Minibinder mutations against a Synergistales zinc finger protein

The target is a zinc finger DksA/TraR C4-type domain-containing protein from Synergistales.

Target sequence: MVDRVKELEALLQKEQKRIKNLLESLEAEGLEPQGPDHSDHPAEWASGLSQREYNEGEKVSLRHILAEIAHAMDKIQRHPEKVFKCEKCGKDIKDARVKAKPWARYCLTCRSRYEKSFLKRK

Starting binder sequence: QLRWDRLFDEAFALLDYLEEQVKKNKDLREEARKKATEFMEKIKEFPEKNRGFSYKAYDRFVDRYLEFLEKLQ

The predicted pose of the binder on its target:
């Protein structure tokens, strides 16, 4: 296994641990109503509803990224020669993108096309 | 304490500003790239220390940052 693949695996493991900890914190916050200053201020009660919606959106995003990390780790095990390749076009995923998002499946170009086809840009 | 929604709004604005400055003076290219990269690295450090970090906003910013780097080539 080449050094770049071991570095990628280490990045994925670090991000996985960090994201699991964040998700646990968000889930624990939902179970126990302590620490927020919502009860101290009427305007914060209105903000508290928005905060709950924000937290639910973040949990969805975190679970999605955990699934992407699991996919990337499986890819390292099964097809290490493809771990730096875009899954749509086969071109190399640039190093700066891999370092910022080690779970990335697509190059920047293909990612942009995917976003256009499913979601409104704004 | 940083607000994550405001942080990313400011981050997008910084990249727009730096692109404009480089268009006016190409000698600023290296400094602009360095400044944007330093900001990106700071963002990567905050998730471990801030419970309000948004991976959704981070994902959008990473793509914008990478487009910025390509434009400076």
């Amino acid at each position: 296994m080449v050094d770049r693949v071991k570095e990628l695996e280490a990045l994925l493991q670090k991000e996985q641990k960090r994201i699991k900890n964040l998700l646990e914190s968000l889930e624990a916050e939902g179970l126990e109503p302590q620490g927020p200053d919502h009860s101290d201020h009427p305007a914060e009660w209105a903000s508290g509803l928005s905060q709950r919606e924000y937290n639910e959106g973040e949990k969805v995003s975190l679970r999605h990224i955990l699934a992407e990390i699991a996919h990337a780790m499986d890819k390292i095990q099964r097809h290490p020669e493809k771990v730096f390749k875009c899954e749509k076009c086969g071109k190399d995923i640039k190093d700066a993108r891999v370092k910022a998002k080690p779970w990335a499946r697509y190059c920047l170009t293909c990612r942009s096309r995917y976003e256009k086809s499913f979601l409104k840009r704004k | 304490q940083l607000r994550w929604d405001r942080l990313f709004d400011e981050a997008f604005a910084l990249l727009d500003y730096l692109e404009e400055q480089v268009k006016k003076n190409k000698d600023l290219r290296e400094e602009a790239r360095k400044k944007a990269t330093e900001f990106m690295e700071k963002i990567k450090e905050f998730p471990e220390k801030n419970r309000g970090f948004s991976y959704k906003a981070y994902d959008r910013f990473v793509d914008r940052y990478l487009e910025f780097l390509e434009k400076l080539q």

All structures here are predicted, and every change in binding is a model's assessment of those structures rather than a measurement.

1. Y58H gives a predicted loss against the starting design. Y58, on binder helix 3, hydrogen bonds to the backbone of target A100. With histidine the model cannot place the binder reliably, so the explanation is tentative: the smaller ring may not reach that backbone.

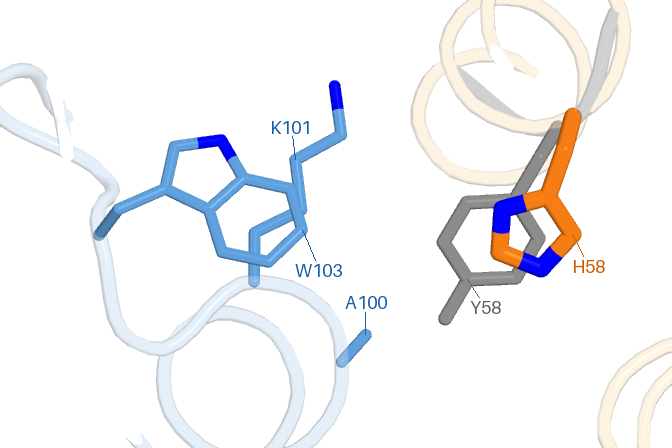
Binder mutation Y58H near target A100, K101 and W103, with the old side chain in gray, the new one in orange and target residues in blue. Throughout, dashed lines are the polar contacts of just the one model drawn; some don't hold up in repeat predictions, and the text doesn't count them.

2. E70L leaves the prediction about level. This helix 3 position trades a salt bridge with target K94 for packing against target L108, while binder E67 gains a hydrogen bond to target S112. The exchanges seem to balance, and E70 stays.

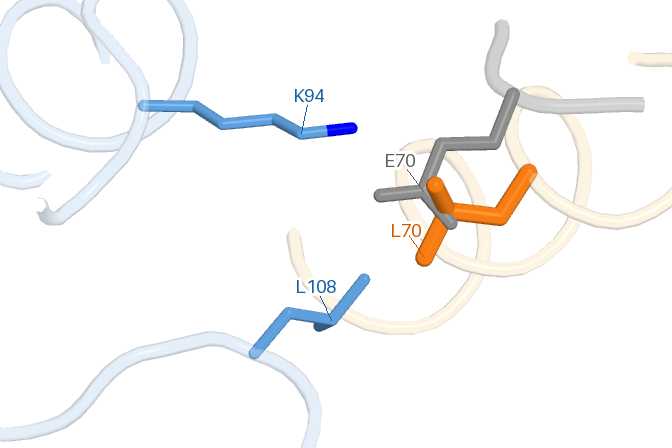
E70L shown with target K94 and L108.

3. Y58L is disfavored by the calculation. Leucine has no side-chain donor to replace the tyrosine's hydrogen bond to the target A100 backbone. That may be the cost, although the modelled complex is too uncertain to show what leucine does instead.

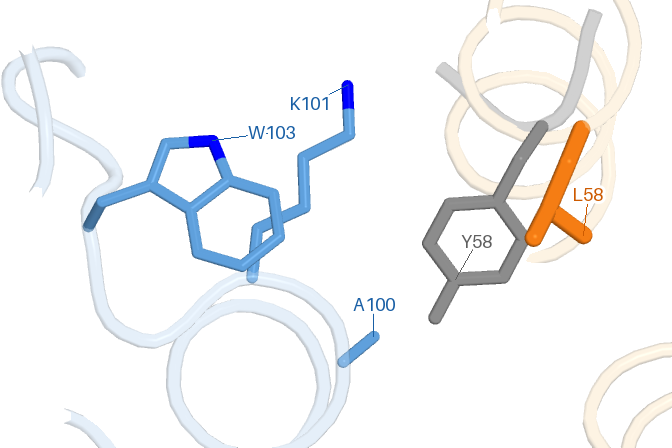
Y58L beside target A100, K101 and W103.

4. P47K comes out far ahead in the prediction. The proline on binder helix 2 rests against target R18. Lysine forms a salt bridge with target E15 and a backbone hydrogen bond to R18, despite lying near that arginine's positive charge. Binder E48 also gains a salt bridge with target K14, while binder K44 loses its backbone hydrogen bond to R18. The new charge pairs probably outweigh the costs. This candidate becomes the best design so far.

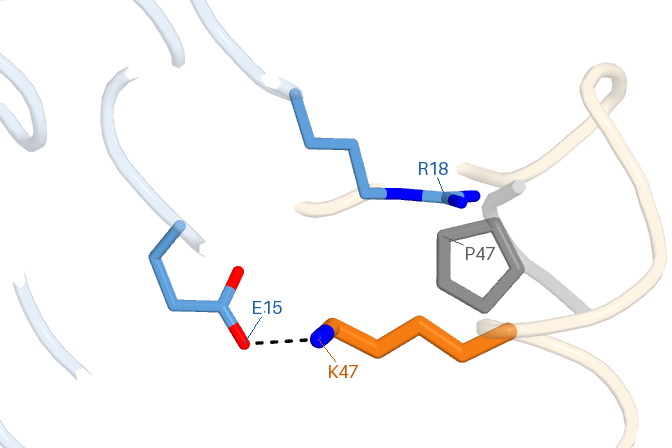
P47K with target E15 and R18.

5. E48R makes no appreciable predicted difference against the P47K design. The glutamate on binder helix 2 pairs with target K14 but also sits near the like-charged target E15. Arginine only grazes target R18, and binder Y55 picks up packing against E15. Losing an attraction and a repulsion together may even out. E48 is kept.

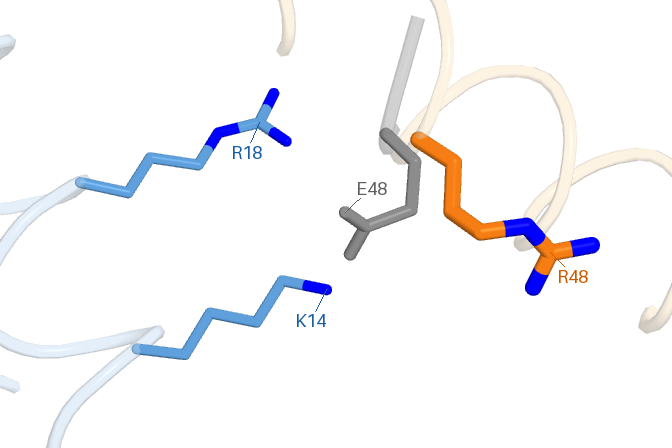
E48R near target K14 and R18.

6. Y58I produces a large predicted loss. In the best design so far, the tyrosine both lies against target A100 and hydrogen bonds to its backbone. Isoleucine yields no trustworthy arrangement of the complex, and its short, branched, nonpolar side chain is presumably a poor substitute in that role.

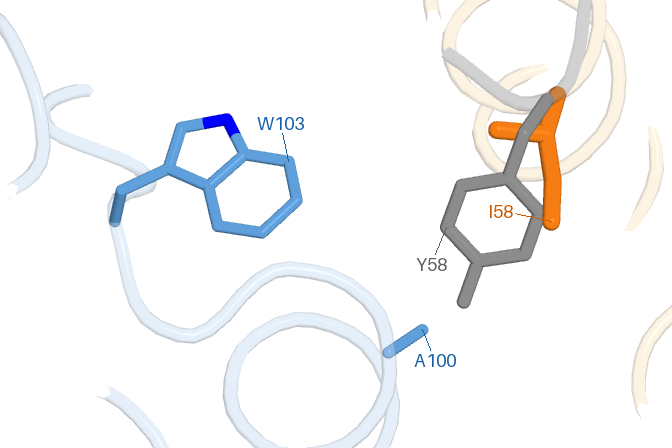
Y58I alongside target A100 and W103.

7. F53R is strongly disfavored by the calculation. F53, in the binder loop before helix 3, only brushes target R18 and E58, and arginine makes similarly faint contact with target L22, L26, E29 and E58. Binder E48 gains a salt bridge with R18, but binder W4 leaves target Y54 and binder S54 loses its hydrogen bond to E58. The phenylalanine may matter by holding other binder residues in position.

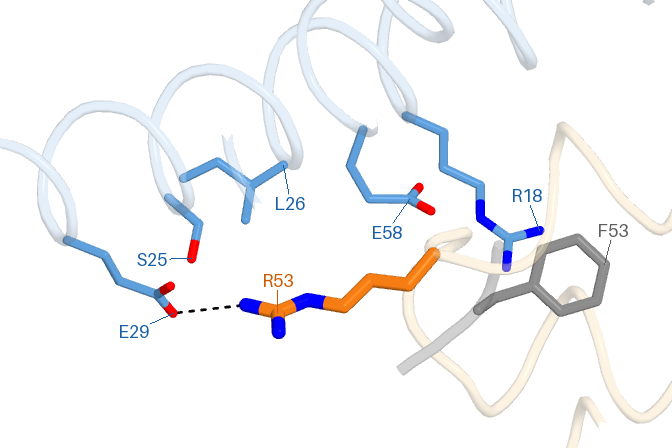
F53R among target R18, S25, L26, E29 and E58.

8. Y55K comes out behind in the prediction. Y55, on binder helix 3, nests among target R18, I19, L22, L62, I65 and W103, with hydrogen bonds to target E15 and R18 and a backbone hydrogen bond to target E58. With lysine the binder shifts, and the residue lies against target S61, H64 and I65, with a backbone hydrogen bond to S61. Binder M40, E48 and R51 find new packing, but binder W4, S54 and D63 lose their links to target Y54, E58 and K101, respectively. The largely hydrophobic pocket seems ill suited to a charge.

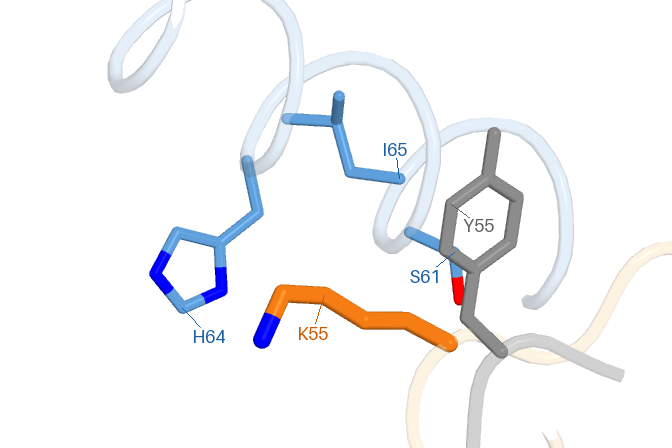
Y55K with target S61, H64 and I65, the old binder superimposed on the new pose.

9. With K56T, the prediction is essentially unchanged. The lysine on binder helix 3 skims target G57, E58 and S61. Threonine hydrogen bonds to E58 and S61, and binder K47 gains packing on target R18. The new bonds may only repay the cost of displacing water, and the mutation is not carried forward.

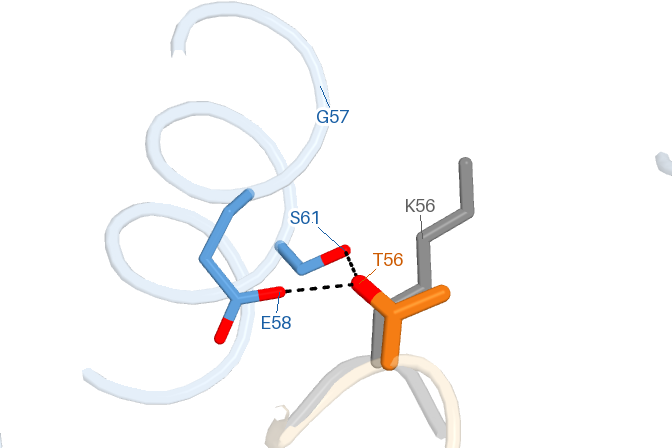
K56T next to target G57, E58 and S61.

10. Y55V falls far behind in the prediction. The model finds no dependable placement for this candidate. Valine is probably too small to fill the tyrosine's pocket, and it lacks a hydroxyl for target E15 and R18.

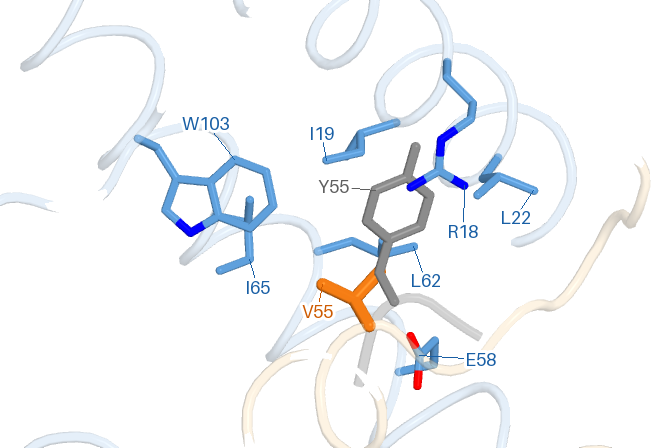
Y55V amid target R18, I19, L22, E58, L62, I65 and W103.

11. The calculation strongly disfavors Y55W. Tryptophan is still aromatic, yet the tyrosine's packing and hydrogen bonds give way to an unreliable complex. The larger double ring may be the wrong shape for this pocket.

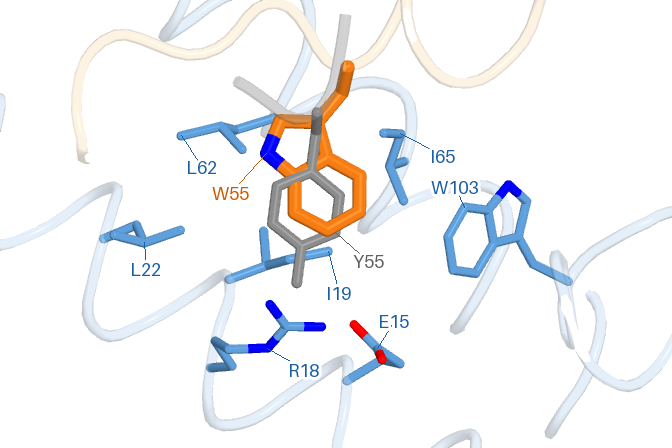
Y55W with target E15, R18, I19, L22, L62, I65 and W103.

12. D59F brings a large predicted loss. The aspartate on binder helix 3 forms a salt bridge with target K101, whereas phenylalanine leans on K101 and target W103. Binder Y55 also loses its packing on W103 and its hydrogen bond to target E15. The new ring thus appears to disturb the tyrosine as well as removing a charge pair.

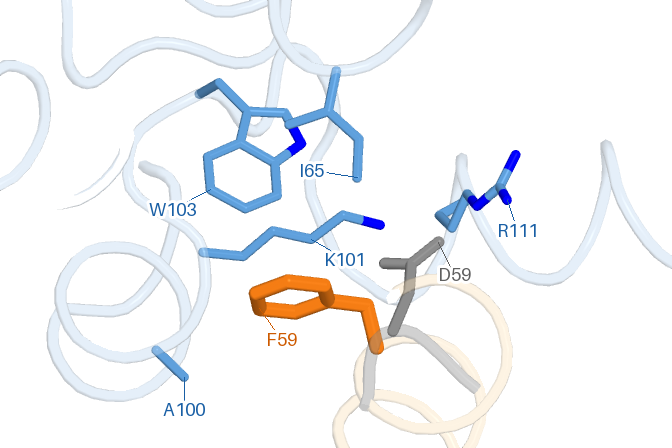
D59F near target I65, A100, K101, W103 and R111.

13. Y55D comes out far behind in the prediction. The resulting structure is too doubtful for its contacts to be read. Aspartate would replace a broad ring with a short, charged group, which is likely to be costly among the target's hydrophobic side chains.

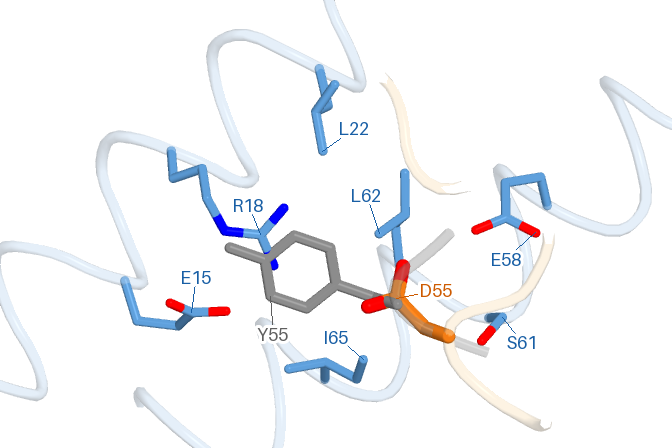
Y55D shown with target E15, R18, L22, E58, S61, L62 and I65.

14. L66M is roughly neutral in the calculation. At this helix 3 position, leucine and methionine both sit against target A96, R97 and L108. The patch seems to accept either medium-sized hydrophobic side chain, and L66 stays.

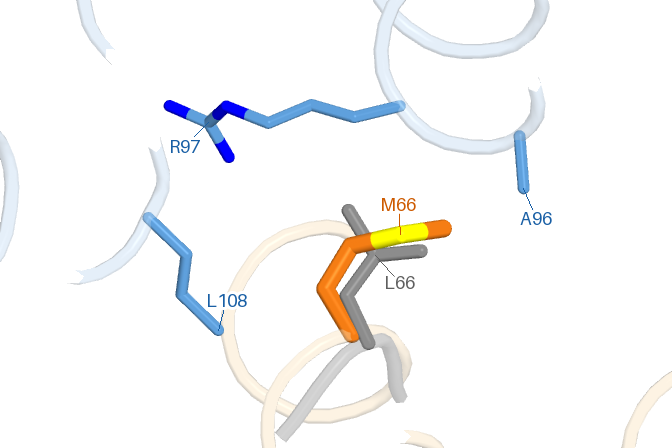
L66M beside target A96, R97 and L108.

15. Y55F registers a predicted loss. Phenylalanine keeps the tyrosine's packing partners and the backbone hydrogen bond to target E58, but drops the hydrogen bonds to target E15 and R18. Since the mutation removes only the hydroxyl, it suggests that these polar contacts add to what the ring provides.

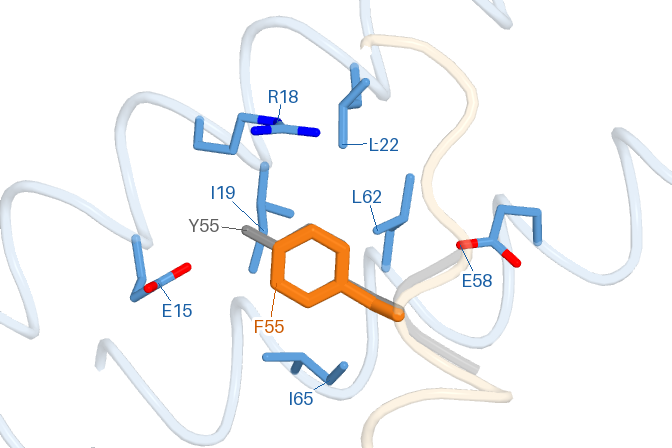
Y55F among target E15, R18, I19, L22, E58, L62 and I65.

16. Y58W is favored by the calculation. Like tyrosine, tryptophan covers target A100 and hydrogen bonds to its backbone, while binder L66 loses contact with target A96. The contacts alone do not explain the gain. A broader ring that still offers a donor may fit better, consistent with the losses for the smaller histidine, leucine and isoleucine. Y58W joins P47K in the best design so far.

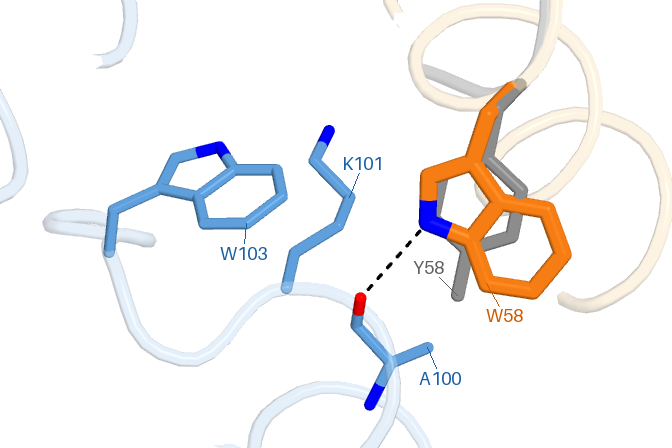
Y58W alongside target A100, K101 and W103.

17. K44F comes out behind that design in the prediction. Neither side chain at this helix 2 position holds a lasting contact with the target, and the only new contact is between binder Q1 and target Y54. The contacts leave the loss unexplained, and K44 is kept.

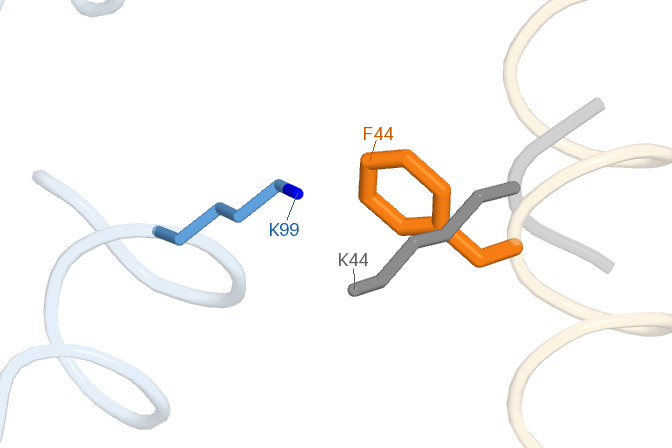
K44F shown with target K99.

18. K56R gives a predicted gain. In the best design so far the lysine rests on target S61, and arginine extends that packing to target G57. Its flat guanidinium group may cover these small helix residues better than lysine or the short threonine can. K56R is carried forward with P47K and Y58W.

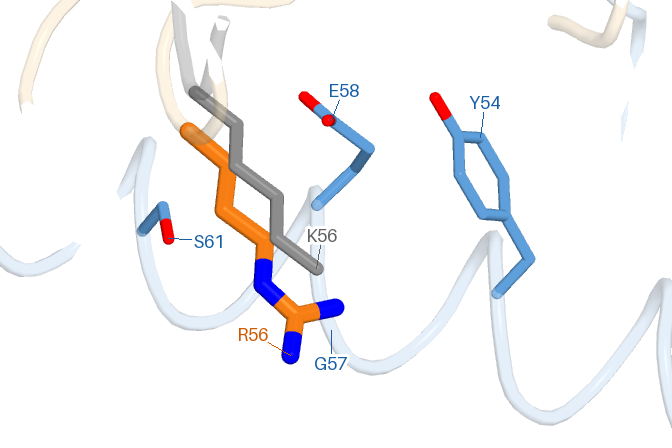
K56R near target Y54, G57, E58 and S61.

19. E48Y is heavily disfavored by the calculation. The glutamate now makes only glancing contact with target R18, whereas tyrosine lies against target K14 and R18 and hydrogen bonds to target E15. Elsewhere, binder D5 loses its packing on target Y54, and binder G52 its backbone hydrogen bond to R18. Since arginine at position 48 is tolerated in an earlier design, the cost may come from accommodating the ring rather than from losing the acid. E48 stays.

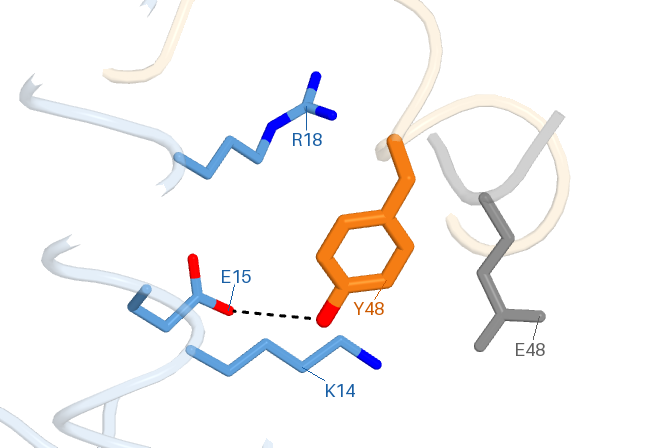
E48Y with target K14, E15 and R18.

The best design overall carries P47K, Y58W and K56R. It comes out far ahead of the starting binder in the prediction, and its interface is modelled with confidence.

Final binder sequence: QLRWDRLFDEAFALLDYLEEQVKKNKDLREEARKKATEFMEKIKEFKEKNRGFSYRAWDRFVDRYLEFLEKLQ

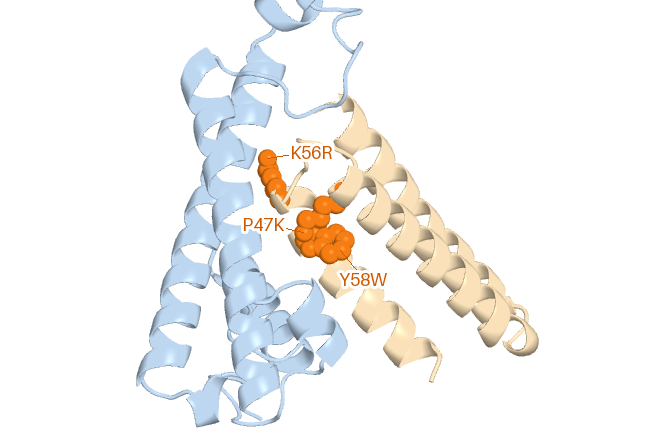
The whole final complex, with the target in pale blue, the binder in pale orange and side chains that differ from the start as orange spheres.

The predictions favor an interface carried mainly by binder helix 3. Position 55 needs tyrosine, whose ring fills the pocket of target R18, I19, L22, L62, I65 and W103 while its hydroxyl reaches target E15. Position 58 prefers a large aromatic that can hydrogen bond to the target A100 backbone, with tryptophan ahead of tyrosine. Arginine suits position 56, against target G57 and S61. On helix 2, lysine at position 47 pairs with target E15 and gives the largest predicted gain.

The favored design also meets target R97, K101 and R111 with the acidic binder residues D59 and D63, although only D59 is tested by mutation. Binder position 66 accepts leucine or methionine, and position 70 glutamate or leucine. The calculation argues against smaller, charged, bulkier or hydroxyl-free replacements for binder Y55, smaller residues at 58, phenylalanine at 44 or 59, tyrosine at 48 and arginine at 53. More broadly, it tends to disfavor new local contacts that come with losses around binder Y55 and the loop leading into it.